# Shaping a minibinder against a DinB-like protein

The target is a DinB-like domain-containing protein from Paenibacillus.

Target sequence: MSNSFIFTWTARNRQNIQKYFENLPEEHRTTVPQGFNNNLHWQIGHIVTVTDGIVYGFAGKEPKLPKAYSEFFGPGTKPAEWNGEPPAWDEIIKVLNEQPEQLREVFADQLDTPVGKADNFAGAKVINDLLELNLSHESSHSGMINAMSRLLKQG

Starting binder: HREEKRRKRREKILEFGKILQEAQEEYDKLFRLLWKMFKKDDDDDDDDDDDDDDDDDDKDSDKSREARRLLLRLMELHPKLEEVWFEVFLEDD

All structures and effects on binding described here come from computer predictions, with nothing measured in the laboratory.

## Along the binder's first helix

What does R9K/F38H do to the starting binder? The start cannot be placed reliably on the target, so the old residues have no known partners. Predicted binding stays about the same, and the start remains the reference, the best design so far. H38 hydrogen-bonds to the backbone of target G57 and touches F58, while K9 lies near the target's like-charged R150, perhaps offsetting any gain.

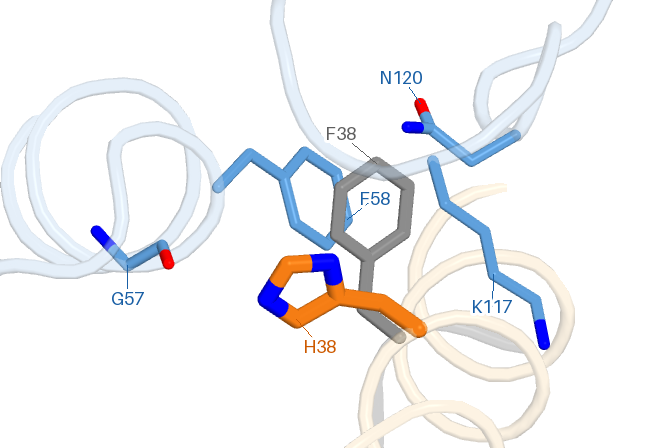
F38H beside target G57, F58, K117 and N120, with the old side chain gray, the new one orange and target residues blue. These views use one predicted model apiece and draw its polar contacts as dashes; the text counts only contacts that most of the models share.

How does F31W/R32D/W35K fare? These binder positions also lack known contacts. The variant is predicted to bind worse. Its placement is uncertain too, leaving no structural explanation.

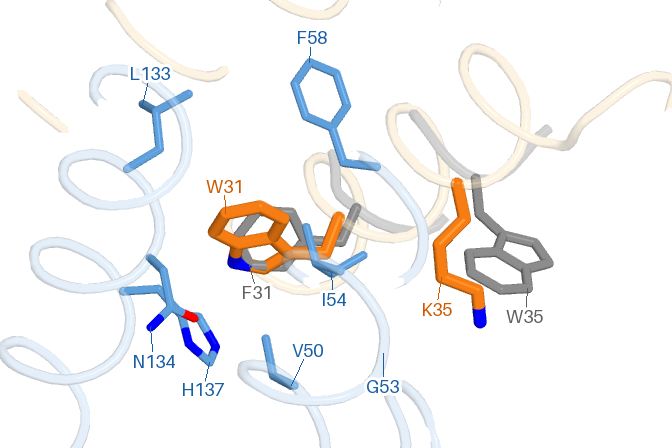
F31W/W35K near target V50, I54, F58 and H137.

And R10Q/I13N, where the old partners are again unknown? Worse binding is predicted. A charged and a hydrophobic side chain become neutral amides, but without a dependable pose the cause is unclear.

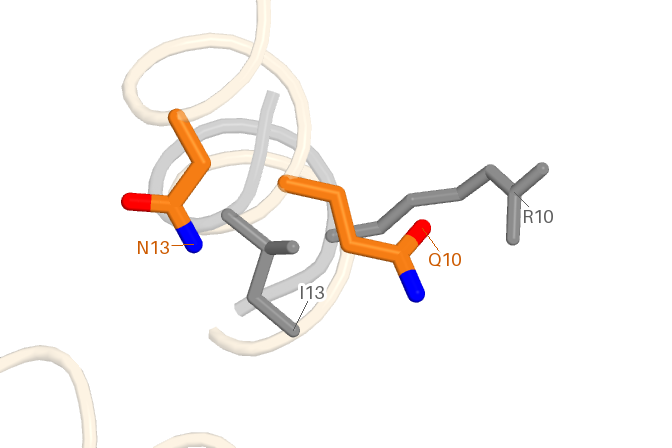
R10Q/I13N, with the old binder laid onto the new pose and no target residue close enough to draw.

What follows from Q21N/L34M/W85F, made on the same unplaced start? This variant is predicted to bind far better and becomes the reference. N21 hydrogen-bonds to the backbone of target G35, M34 nestles against target I54, F58, N120, A122 and L133, and F85 makes no consistent contact. Flexible methionine plausibly suits this largely hydrophobic patch, though no single change can take the credit.

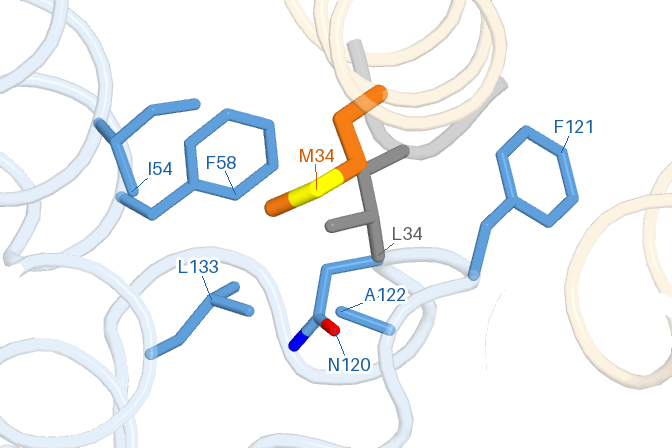
L34M among target I54, F58, N120, A122 and L133.

## The face toward target F58, F121 and H137

Binder L30 rests on target A122, and F38 on target G57, F58 and K117, so what does L30Q/F38Y do? Predicted binding is far worse, and the binder loses its defined position. A polar glutamine may be unwelcome against A122, although the tyrosine's added hydroxyl could also contribute.

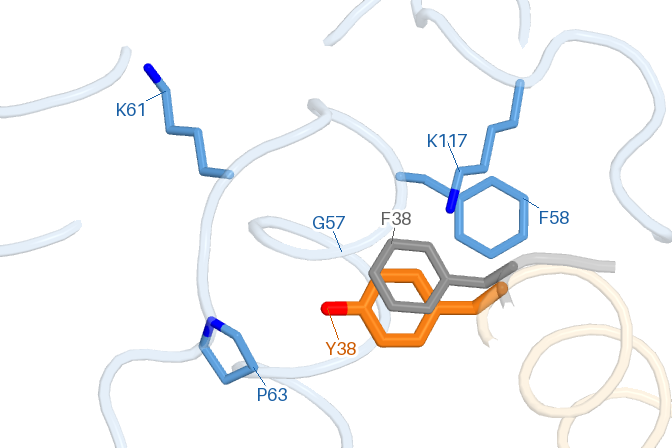
F38Y near target G57, F58 and K117.

What about D28A/M37I? Binder D28 touches target P75 and hydrogen-bonds to the G76 backbone, while M37 lies along the target loop at K117, D119, N120 and F121. The variant is predicted to bind far worse, with no trustworthy pose. Alanine cannot make that side-chain bond, and branched isoleucine may follow the loop less well.

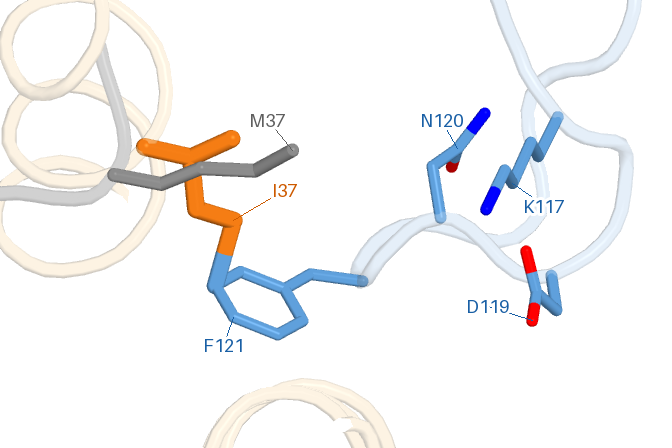
M37I beside target K117, D119, N120 and F121.

How does the binder respond to Y27F/A67G? Its Y27 contacts target S136 and H137, hydrogen-bonding to the latter's backbone, and its A67, on the second helix, touches target F121. Far worse binding is predicted, and the placement becomes uncertain. Losing the tyrosine hydroxyl may matter, as may glycine's tendency to loosen a helix.

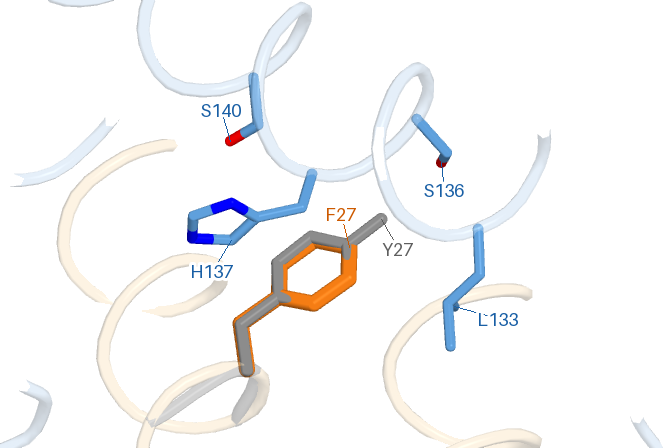
Y27F near target L133, S136, H137 and S140.

## Along the target helix from S140 to Q154

What happens with L20A/A23L? Binder L20 lies against target S140, G143 and M144, whereas A23 has no lasting contact. The pair is predicted to bind better and is carried forward. A20 still touches M144, L23 grazes S140, and binder F16 gains target A147, though M34 leaves L133. Moving bulk one turn along the helix may let the two surfaces settle together.

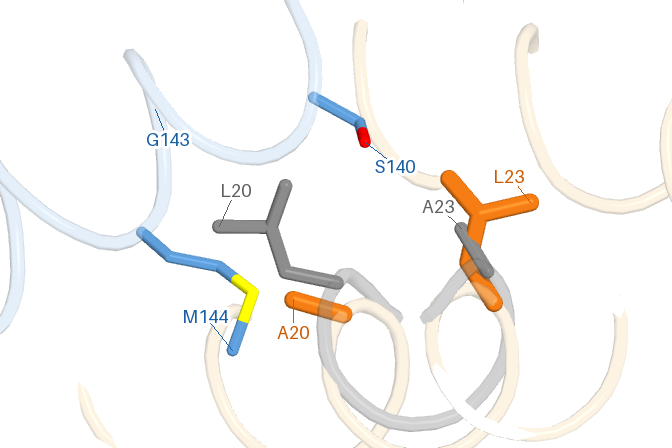
L20A/A23L facing target S140, G143 and M144.

Where does F16G/N21F lead? Binder F16 covers target G143 and A147, and N21 bonds to the backbone of target G35. The variant is predicted to bind far worse. G16 makes no steady contact, and F21 leans on target N37 without the hydrogen bond. Binder F85 picks up G143 and A147 as F89 loses A147, apparently a poor exchange.

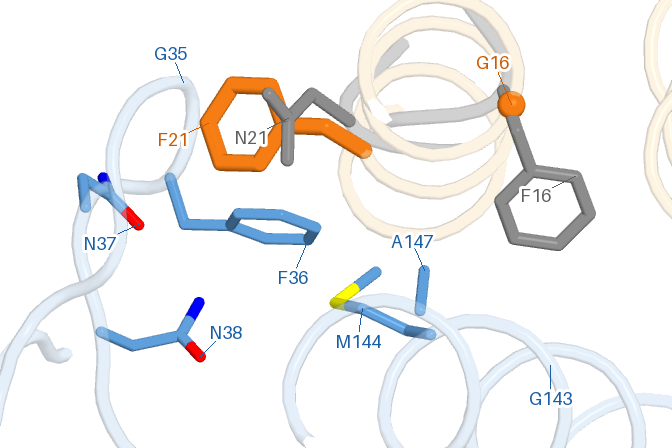
F16G/N21F near target G35, N37, G143 and A147.

What is the effect of Q24E/F89A? Binder Q24 hydrogen-bonds to target N38 and touches W42, H141 and M144, while F89 sits on target A147 and R150. Predicted binding is worse. E24 keeps only H141 and M144, and A89 falls out of contact, although binder F85 and V88 gain target N146 and R150, respectively. The missing ring or the new negative charge could be responsible.

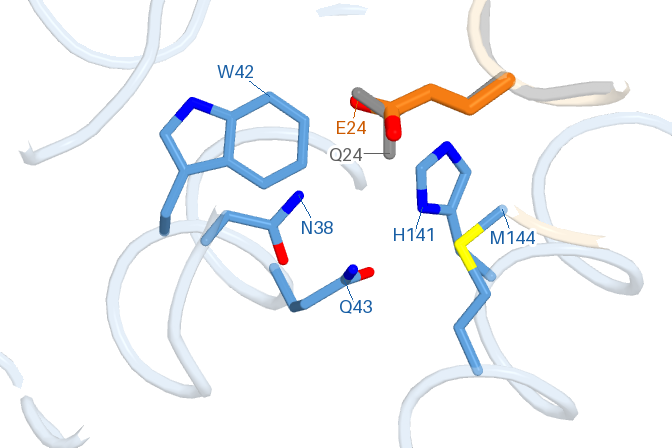
Q24E among target N38, W42, H141 and M144.

And I13Q/F89S? Binder I13 touches target A147, R150 and L151, sharing the first two with F89. This pair is predicted to bind far worse. Q13 keeps L151 and hydrogen-bonds to Q154, S89 only brushes R150, and binder R10 loses its target contacts. Polar side chains probably cover this fairly hydrophobic stretch poorly.

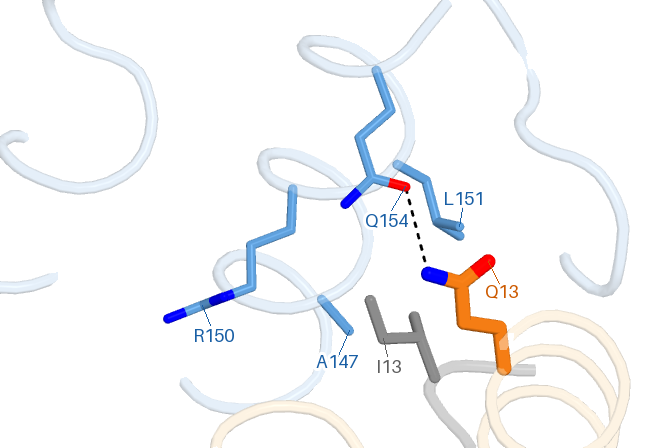
I13Q beside target A147, R150, L151 and Q154.

## Around target I54, F58 and K117

What does F31V/M34Y do? Binder F31 meets target V50, I54, P75 and H137, and M34 meets target I54, F58, N120 and A122. The prediction is for far worse binding. V31 no longer reaches H137, while Y34 trades I54 and N120 for F121 and L133. Valine may underfill its site, and a rigid tyrosine may fit less well than methionine.

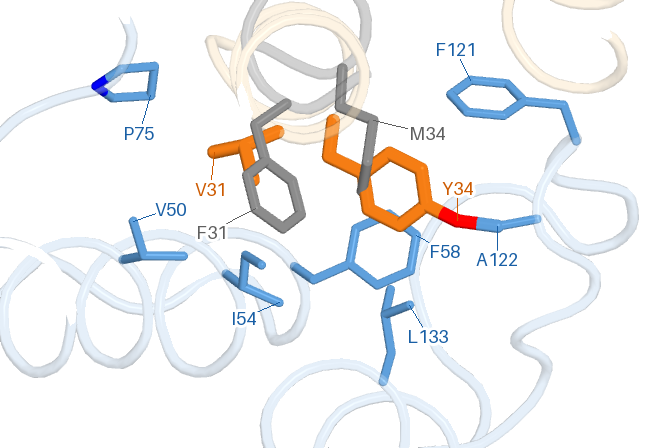
F31V/M34Y among target V50, I54, F58, P75 and F121.

How does L23H/D41H compare, given that binder L23 skims target S140 and D41 forms a salt bridge with target K117? It is predicted to bind worse. H23 makes the same light contact, but H41 has no steady partner, and binder M37 loses target D119. The broken charge pair is the likeliest cause.

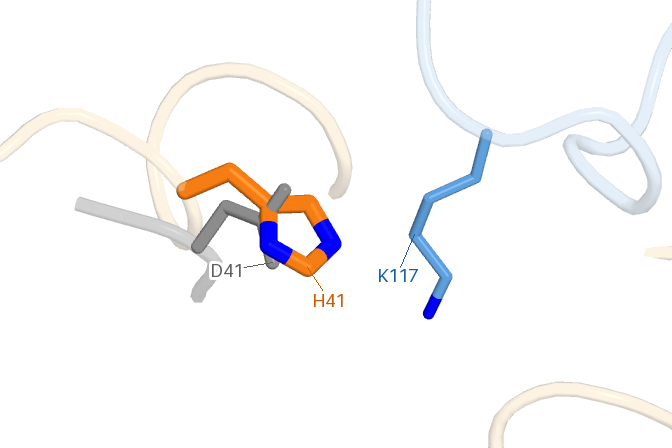
D41H near target K117.

What comes of F38I/K63V? Binder F38 touches target G57, F58 and K117, and K63 touches target F121. Predicted binding hardly moves, so the reference stays. I38 keeps G57 and F58, while V63 makes no consistent contact. Neither the ring at 38 nor the lysine's contact appears essential.

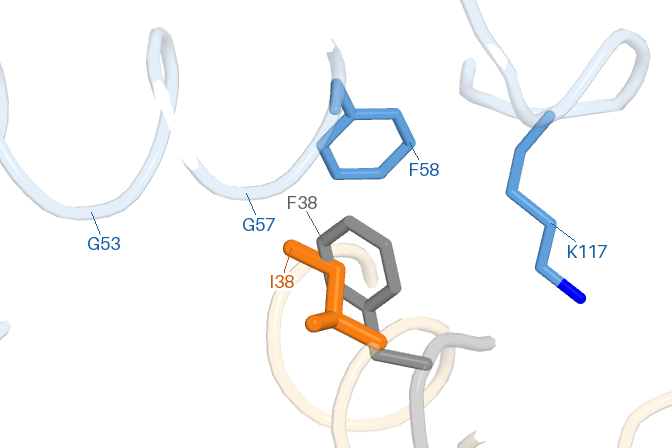
F38I beside target G57, F58 and K117.

## Across the target faces at M144 and F121

What about Q24T/F38K? Binder Q24 still bonds to target N38 and touches W42, H141 and M144, while F38 lies on target G57, F58 and K117. The variant is predicted to bind better and becomes the reference. T24 touches only H141, and K38 keeps G57 and F58, presumably through its hydrocarbon stem. Binder F16 and A20 gain target F36, and L23 gains M144, although R10 and I13 lose some contacts. A shorter residue at 24 may allow a closer fit, but its effect cannot be separated from that of K38.

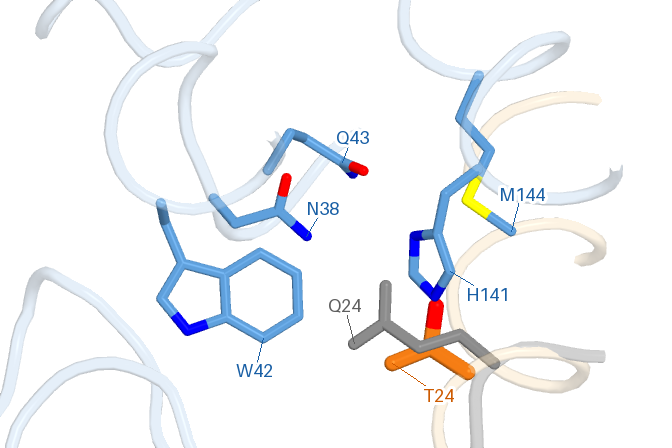
Q24T near target N38, W42, H141 and M144.

How does F31R/F89A fare? Binder F31 lies among target V50, I54, P75 and H137, and F89 now spans target A147, R150 and L151. Far worse binding is predicted, and no reliable pose remains. Arginine probably brings charge into a mostly hydrophobic site, while alanine strips away cover on a second patch.

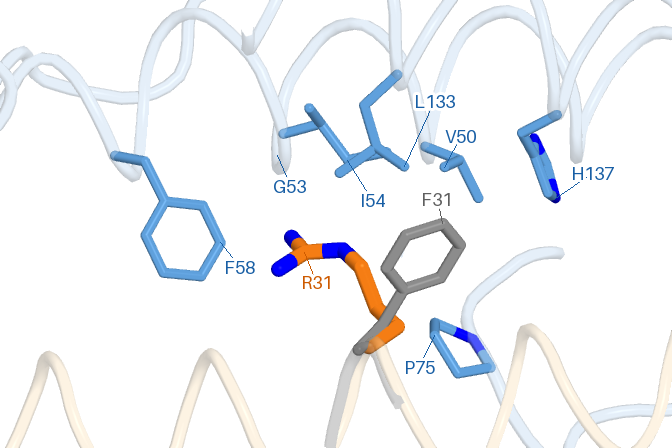
F31R among target V50, I54, P75 and H137.

What does S64M/H78L/L81N do on the binder's second helix? S64 grazes target F121, H78 rests on target S140, and L81 lightly touches S140 and M144. The variant is predicted to bind far worse. M64 settles on F121, but L78 only brushes target S136 and N81 loses contact. Binder A20 and F85 also lose target F36 and R150, respectively. Asparagine at 81 may disturb the binder's own packing, though the contacts do not establish this.

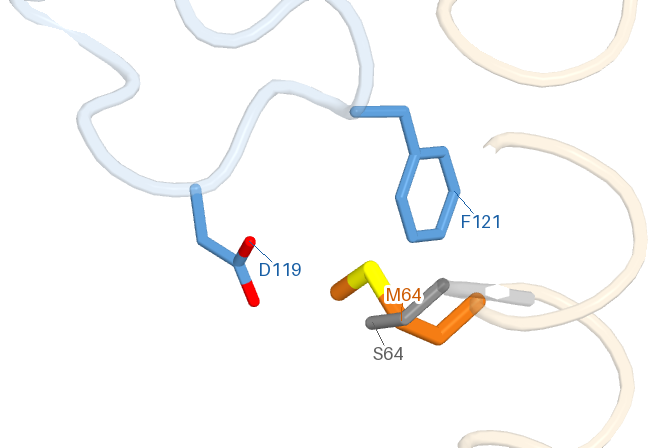
S64M near target D119 and F121.

And I13L/M34Y? Binder I13 touches target L151, while M34 contacts target F58, A122 and L133. Predicted binding is far worse. L13 keeps L151, but Y34 leaves A122 and L133, touching F58 and F121 and hydrogen-bonding to the G57 and F58 backbone. Binder W35 and K38 both lose F58. Since both variants containing Y34 fare badly, the ring is the likelier cause, perhaps by displacing its neighbors.

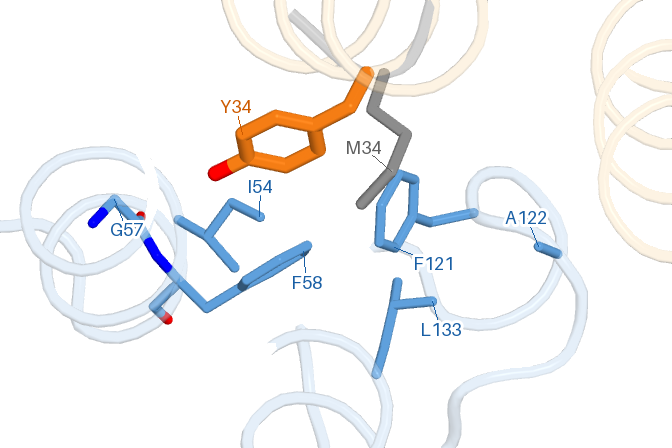
M34Y among target G57, F58, F121, A122 and L133.

## What the target asks of a binder

The best design overall carries L20A/Q21N/A23L/Q24T/L34M/F38K/W85F. It is predicted to bind far better than the start, with a confidently modelled interface.

Final binder: HREEKRRKRREKILEFGKIANELTEEYDKLFRLMWKMKKKDDDDDDDDDDDDDDDDDDKDSDKSREARRLLLRLMELHPKLEEVFFEVFLEDD

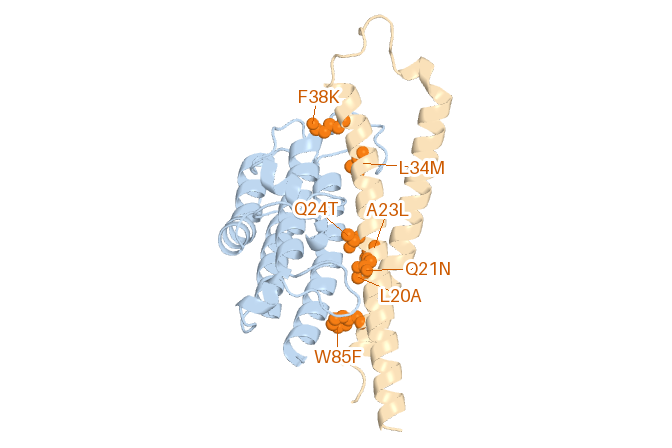
The whole final complex, with the target pale blue, the binder pale orange and side chains that differ from the start as orange spheres.

Because every variant combines changes, preferences at single positions are inferences. The predictions favor hydrophobic cover in two regions. In one, binder F31 and a flexible M34 fill the surface around target V50, I54, F58 and L133, with M37 and A67 against target F121. In the other, binder I13, F16, F85 and F89 cover target A147, R150 and L151. Between them, small residues at binder 20 and 24, with leucine at 23, appear to suit the target near H141 and M144.

The favored polar contacts are hydrogen bonds from binder N21 to target G35, Y27 to target S136 and D28 to target G76, plus the salt bridge from D41 to target K117. Binder position 38 appears tolerant, accepting isoleucine or lysine.

The predictions argue against tyrosine at binder 34, replacing F31, shrinking F16 or F89, putting polar residues at 13, 30 or 81, and removing the negative charge at 41.